# A nanobody against the penicillinase repressor

The target was the penicillinase repressor from Bacillota: MSLIKFTNRELKVMYILWESDRALTASEIFEFIGDNKFSIFSIQNALQSLLSKNAVAVASYTKVFKTTARKYKPAISSNDYAFMQFSQYYSPKESKSDIPNLVSTLIKSEGENIDKETLDELEKLIEIKKAQYKQAQEKNVRRPIDDNNLEHSDHNNH

The starting binder was a nanobody, numbered sequentially along its chain: QVQLVESGGGLVQAGGSLRLSCAASGSTFPPYLMGWYRQAPGKQRDFLAVILVNGRTQYADSVKGRFTISRDNAKNTAYLQMNSLKVEDTAVYYCAADQGDGPPQIYWGQGTQVTVSS

Computed backbone of the complex, before any changes:
């Protein structure tokens, strides 16, 4: 997953699109920003950049008099963006035991009734990892032991 | 593939007026956005004005009250009326457009020189 970086103008555009319940034209985005510091051309430039980053998509077209105008939607969610920013700072080597704490925090933020489908997906991911871990241990046990080479060598967490 | 051709630039005395035109060709319908920028030597290209196909406009504070943008959708042409010109308005003036259809892209003209003499 590549890190996506936004300029301040690009992030303001994304904010408008994430808050909207519908796709918007460049003119509508400009109106919602309401900042006289930006021209509609600067918003159009930001949209071109965001398209090239796959952060927005053209969802549809609408007519304005005799002309067609693009309507834009986000191509990534605000949660996707937040996760991308978080993963930039997460380091497994420094935080070996943090995964359970992070999962607990996220479950808390979802409220009391996280749905069953989400729990089943989490369980599936855990089962896949447990199977991978077990397979790696079996591969180490099958190697010829040089003695007394009991070393599963700390590959085993005991 | 929209092509933009500016005209109407030239030499004018301070206090005078010029009207720039920008004709868009290669399109079957009027561009969604048309506008004007200018660039003095050694400076960044500055936004001046934009007009949407529905006639709505926006101006940079530096030219508000002196410059007026308009368009004729039947001719796919935008105009910039520049009044009360100052030596500081000396620049190359560029037309810009977004067609509104197909891949998003801003098109630029080749520019027209405006020189304001004191």
């Amino acid at each position: 997953m590549s890190l996506i970086k936004f300029t301040n103008r690009e992030l303001k555009v994304m904010y408008i699109l994430w808050e909207s319940d519908r796709a918007l034209t460049a003119s509508e985005i400009f109106e919602f920003i309401g900042d006289n510091k930006f021209s509609i051309f600067s918003i159009q430039n930001a949209l071109q950049s965001l398209l090239s980053k796959n952060a927005v998509a053209v969802a549809s077209y609408t007519k304005v008099f005799k002309t067609t105008a693009r309507k834009y939607k986000p191509a990534i969610s605000s949660n996707d963006y937040a996760f991308m920013q978080f993963s930039q700072y997460y380091s497994p080597k420094e935080s070996k035991s943090d995964i359970p704490n992070l999962v607990s925090t996220l479950i808390k933020s979802e409220g009391e009734n996280i749905d069953k489908e989400t729990l089943d997906e989490l369980e599936k991911l855990i089962e896949i990892k447990k199977a991978q871990y077990k397979q790696a241990q079996e591969k180490n046990v099958r190697r010829p032991i040089d003695d007394n080479n009991l070393e599963h060598s700390d590959h085993n967490n005991h | 593939q929209v092509q933009l051709v500016e005209s109407g630039g030239g030499l004018v005395q301070a206090g005078g007026s010029l009207r720039l035109s920008c004709a868009a060709s290669g399109s079957t319908f009027p561009p969604y956005l048309m506008g004007w920028y200018r660039q003095a030597p050694g400076k960044q290209r500055d936004f001046l004005a934009v007009i949407l196909v529905n006639g709505r406009t926006q101006y940079a504070d530096s030219v508000k009250g002196r410059f007026t943008i308009s368009r004729d959708n039947a001719k796919n042409t935008a105009y910039l009326q520049m009044n009360s010109l100052k030596v500081e308005d000396t620049a190359v003036y560029y037309c810009a457009a977004d067609q509104g259809d197909g891949p998003p892209q801003i098109y630029w003209g080749q520019g027209t020189q405006v020189t304001v003499s004191s």

The site combined a helical surface, bearing target I40, F41, Q44 and Q48, with the strands and loop running from target Y61 to Y72. All structures and outcomes here were computed, and none was tested experimentally. Each trial altered the working design, the best binder up to that point.

## P to S at position 30, L to I at position 33

In CDR1, the backbone of binder P30 hydrogen-bonded to target T67, while binder L33 lay against target I40 and F41. Following both substitutions, predicted binding was greatly reduced. No reliable binding geometry emerged, and neither change could be blamed alone.

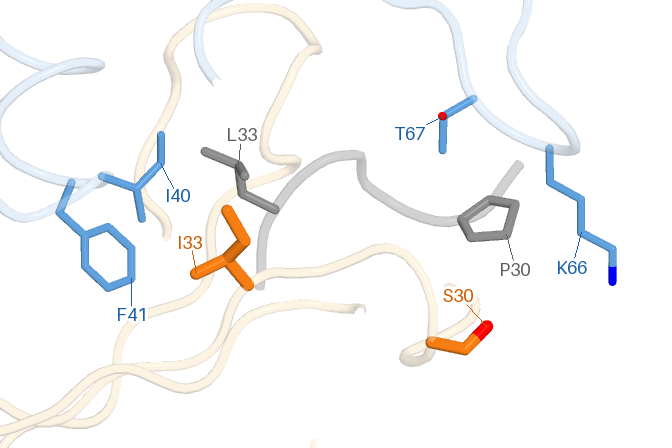
P to S at position 30 and L to I at position 33 (old side chains gray, new orange), with target I40, F41 and T67 (blue). Throughout, dashed lines are the polar contacts of just the one model drawn; the text goes by what most predictions agree on, which may be fewer bonds.

## P to S at position 30, D to G at position 101

Binder P30 and D101 made backbone hydrogen bonds to target T67 and R70, respectively. With these substitutions, the modelled association seemed to deteriorate. The binder's placement became uncertain, perhaps because CDR1 and CDR3 gained flexibility.

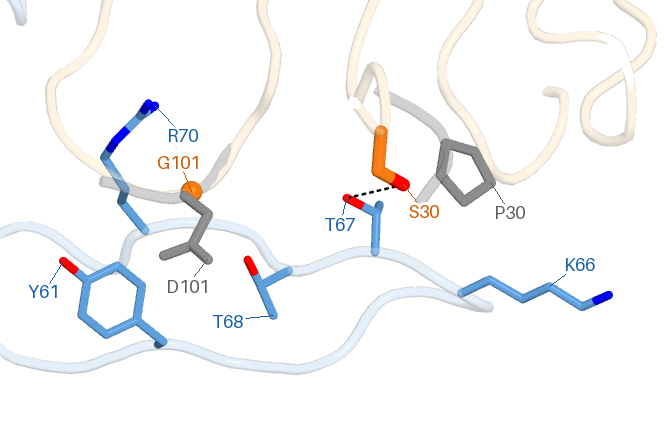
P to S at position 30 and D to G at position 101, near target T67 and R70.

## A to S at position 96

Binder A96, at the base of CDR3, touched target F41. The prediction for serine was a probable impairment. The complex was poorly defined, but a hydroxyl may have been unwelcome beside the nonpolar ring.

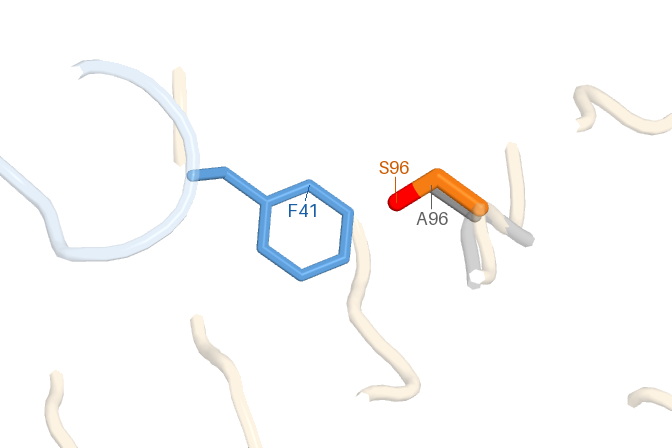
A to S at position 96, beside target F41.

## P to K at position 30, L to F at position 52

Binder P30 bonded through its backbone to target T67, and binder L52 in CDR2 met target I40. The variant was predicted to be a much weaker binder than the working design. No dependable pose was found; losing proline's rigidity or crowding target I40 could have contributed.

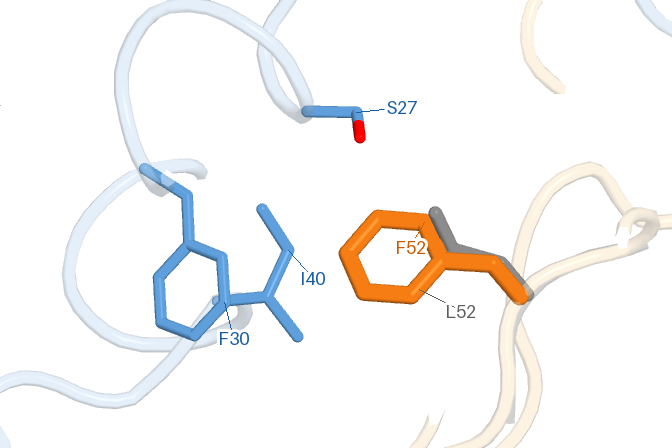
L to F at position 52, near target S27, F30 and I40.

## P to Q at position 104

Binder P104 in CDR3 rested against target L51 and R70, its backbone bonding to target Q48. As a result of the substitution, predicted affinity decreased sharply. The new contacts were uncertain, but proline had probably supplied both loop shape and a compact nonpolar surface.

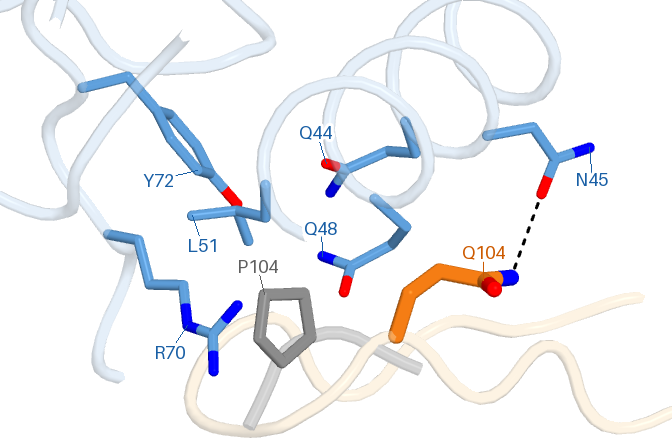
P to Q at position 104, near target Q48, L51 and R70.

## D to Y at position 101

Binder D101 held target R70 through its backbone. Following the substitution, predicted binding was essentially unaltered, and aspartate was retained. Tyrosine preserved that bond, and binder G100 added a backbone bond to target R70. The negative charge at position 101 therefore seemed dispensable.

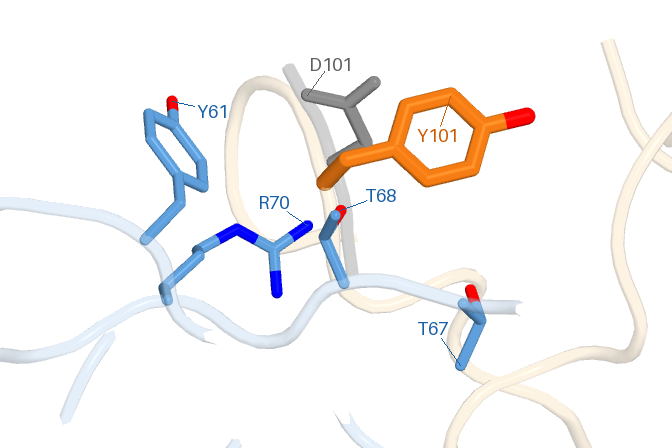
D to Y at position 101, near target T68 and R70.

## V to G at position 50

Binder V50 in CDR2 contacted target I40 and F41. With glycine, the modelled association seemed to improve greatly, and this variant became the working design.

Glycine only grazed target F41, but the binder's framework residue F47 now reached that ring, while binder L52 exchanged target I40 for S27. Removing the branched side chain probably let its neighbours settle more favorably.

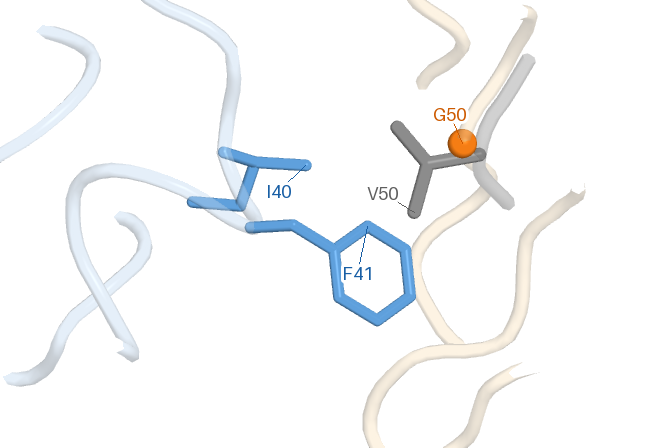
V to G at position 50, beside target I40 and F41.

## Q to D at position 58, D to L at position 98

Binder Q58 in CDR2 touched target F30 and S39 and hydrogen-bonded to the target backbone at F38 and I40. Binder D98 in CDR3 bonded to target Q44 and formed a salt bridge with target R70. The prediction for the pair was a probable severe impairment.

No convincing complex resulted. Aspartate lacks glutamine's reach and donor group, and leucine cannot form a salt bridge, so either change could have been responsible.

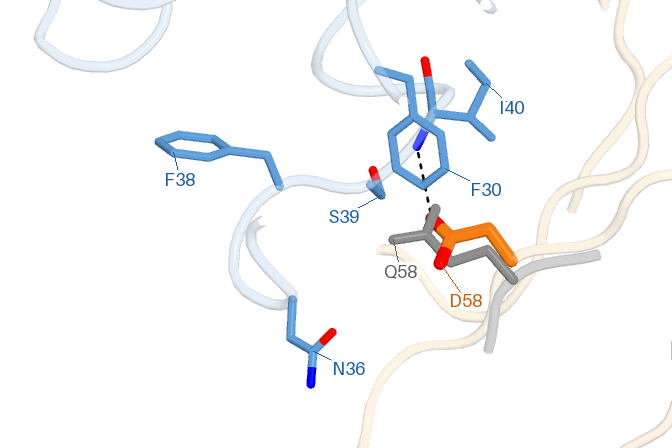
Q to D at position 58, near target F30, F38, S39 and I40.

## L to M at position 33

Binder L33 lay against target I40 and F41. The methionine variant was predicted to be a weaker binder than the working design. Both contacts survived, but the pose shifted: CDR3 gained interactions while CDR1 lost ones with target S27, K66 and T67. The flexible chain may have positioned CDR1 less well.

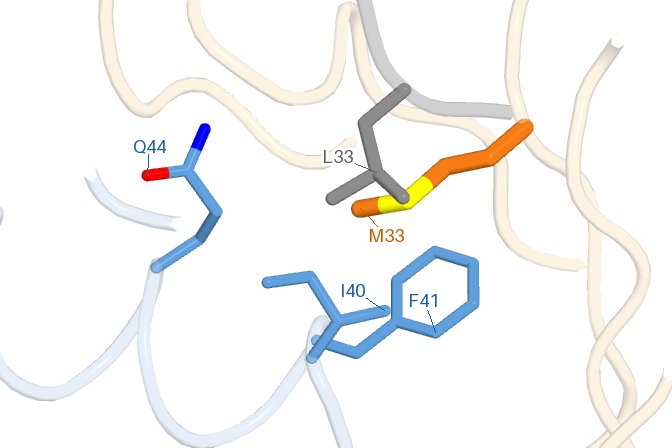
L to M at position 33, near target I40, F41 and Q44.

## L to F at position 33, D to E at position 98

Binder L33 covered target I40 and F41, while binder D98 engaged target Q44 and R70. As a result of these substitutions, predicted affinity increased, and both were carried forward.

Phenylalanine kept the nonpolar contacts and reached target Q44. Glutamate retained the salt bridge, resting against target Q44 without the earlier hydrogen bond. Binder Y32 gained contacts with target S27 and V64, and binder L52 regained target I40. Fuller packing probably helped, although this trial could not divide the credit.

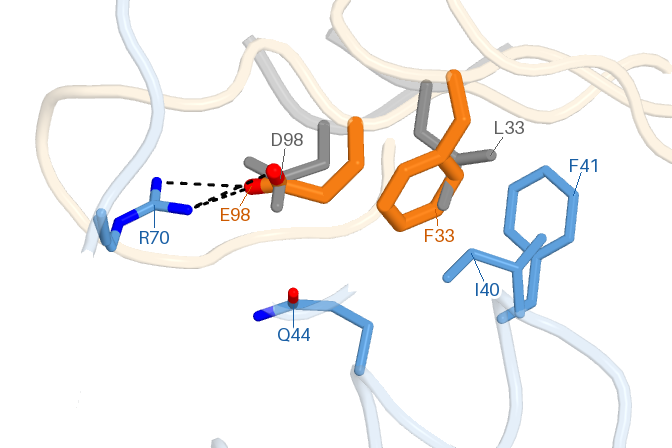
L to F at position 33 and D to E at position 98, near target I40, F41, Q44 and R70.

## P to L at position 31

Binder P31 in CDR1 only brushed target T67. Following the substitution, predicted binding was greatly reduced. Leucine reached target F65 and T67, but the binder shifted, and its F29, P30 and Y32 all lost interactions. Proline had probably mattered by shaping the loop.

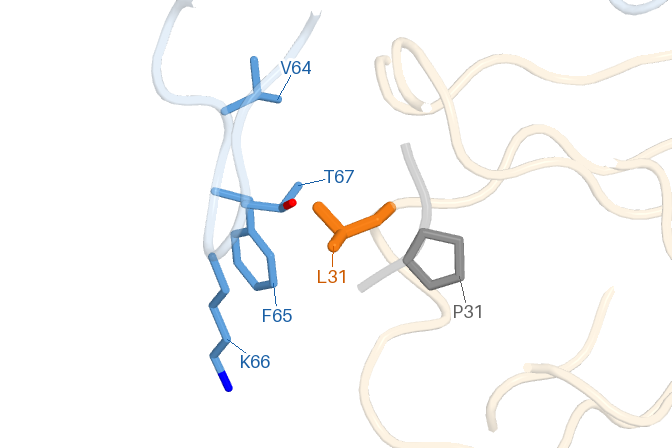
P to L at position 31, near target F65 and T67.

## P to E at position 103

The backbone of binder P103 hydrogen-bonded to target R70. With glutamate, the modelled association seemed to deteriorate markedly. The binder could not be placed reliably, suggesting that the shape of CDR3 mattered more than another negative charge near the arginine.

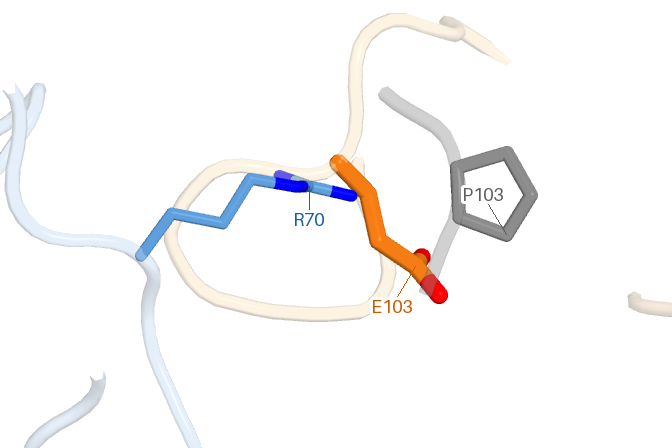
P to E at position 103, laid onto the earlier design's pose beside target R70.

## N to D at position 54

Binder N54 in CDR2 leaned on target F65. The prediction for aspartate was a probable improvement, and it entered the working design. The local contact persisted, and binder Q105 gained a backbone hydrogen bond to target Q48. The contacts did not reveal why the added charge helped.

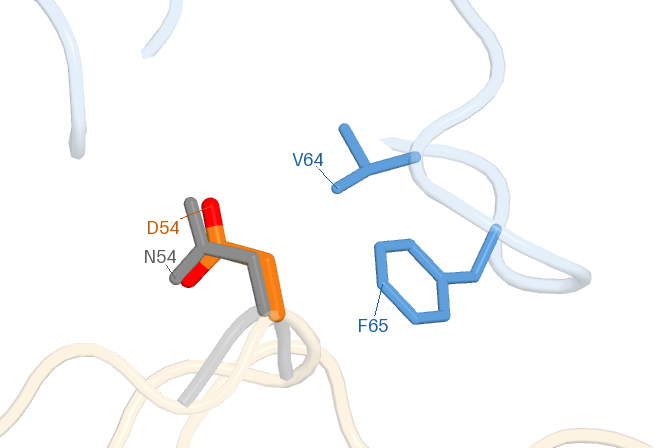
N to D at position 54, beside target V64 and F65.

## F to L at position 33

Binder F33 spanned target I40, F41 and Q44. The leucine variant was predicted to be a weaker binder than the working design. Leucine did not reach target Q44, and binder L52 lost target I40, while hydrogen bonds rearranged elsewhere. Because binder E98 remained, this reversal isolated a benefit of phenylalanine, probably its broader surface.

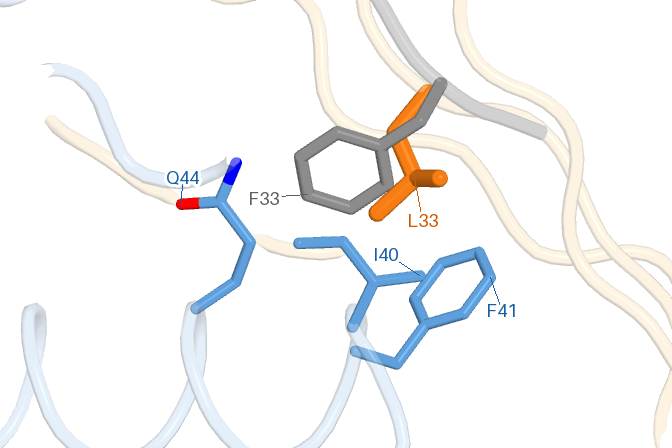
F to L at position 33, near target I40, F41 and Q44.

## F to L at position 29, Y to N at position 32

Binder F29 lay along target K66. Binder Y32 hydrogen-bonded to target T25 and S27 and touched target A69. As a result of these substitutions, predicted affinity decreased steeply. No clear pose remained; the smaller side chains may have fallen short of the target, though their effects were not separated.

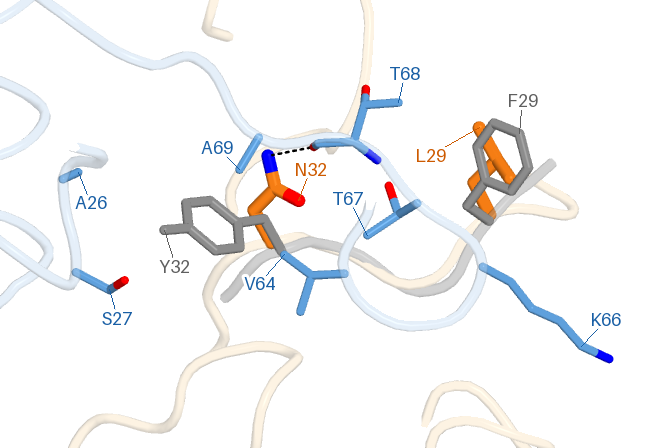
F to L at position 29 and Y to N at position 32, near target S27, K66 and A69.

## P to S at position 30, F to I at position 33

Binder P30 made its backbone bond to target T67, and binder F33 met target I40, F41 and Q44. Following both substitutions, predicted binding was greatly reduced. As with these same replacements in the first trial, the geometry was uncertain, so the intervening gains had apparently not made the pair tolerable.

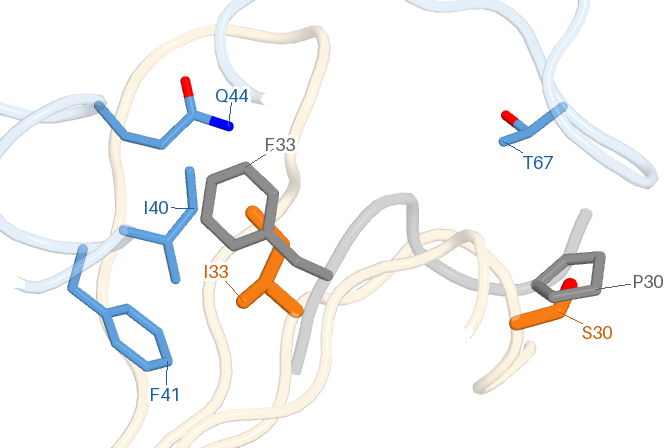
P to S at position 30 and F to I at position 33, near target I40, F41 and T67.

## F to S at position 29

Binder F29 rested on target K66. The prediction for serine was a probable large impairment. Serine contacted target T67 instead, binder P30 met target K66, and binder Q105 lost its bond to target Q48. The new contacts apparently could not replace an aromatic ring against the lysine.

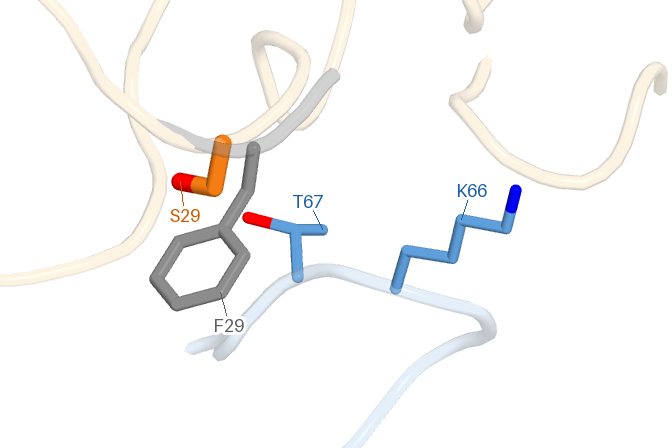
F to S at position 29, beside target K66 and T67.

## What the target wants from a binder

The best design combined V to G at position 50, L to F at position 33, D to E at position 98 and N to D at position 54. It was predicted to bind far better than the starting nanobody, with a confidently modelled interface.

Its sequence was: QVQLVESGGGLVQAGGSLRLSCAASGSTFPPYFMGWYRQAPGKQRDFLAGILVDGRTQYADSVKGRFTISRDNAKNTAYLQMNSLKVEDTAVYYCAAEQGDGPPQIYWGQGTQVTVSS

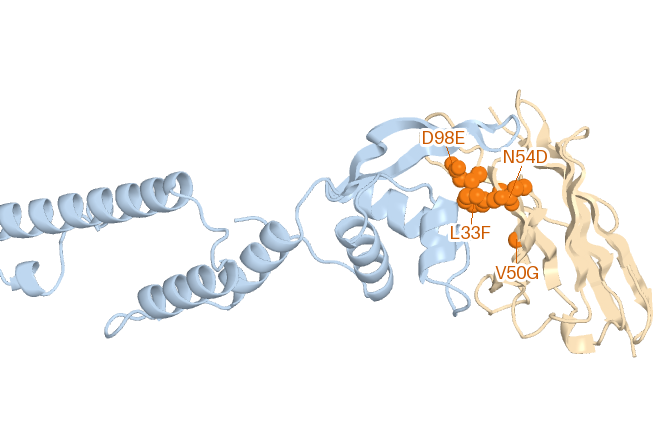
The final complex, with the target pale blue, the binder pale orange and the substituted side chains as orange spheres.

Around target I40 and F41, the predictions favored nonpolar packing with room to settle: phenylalanine at binder position 33, glycine at 50 and alanine at 96, supported by binder Y37, F47, L52 and I106. At target R70, they favored designs with an acidic side chain at binder position 98 and hydrogen bonds from the CDR3 backbone. They also favored aromatic F29 and acidic D54 in the binder. Binder Y32 and Q58 supplied hydrogen bonds that seemed worth preserving, although neither was changed alone.

The predictions disfavored a polar group at binder position 96, methionine at 33, and replacement of the prolines at 31, 103 and 104. Every variant lacking binder P30 also fared worse, though each carried a second substitution.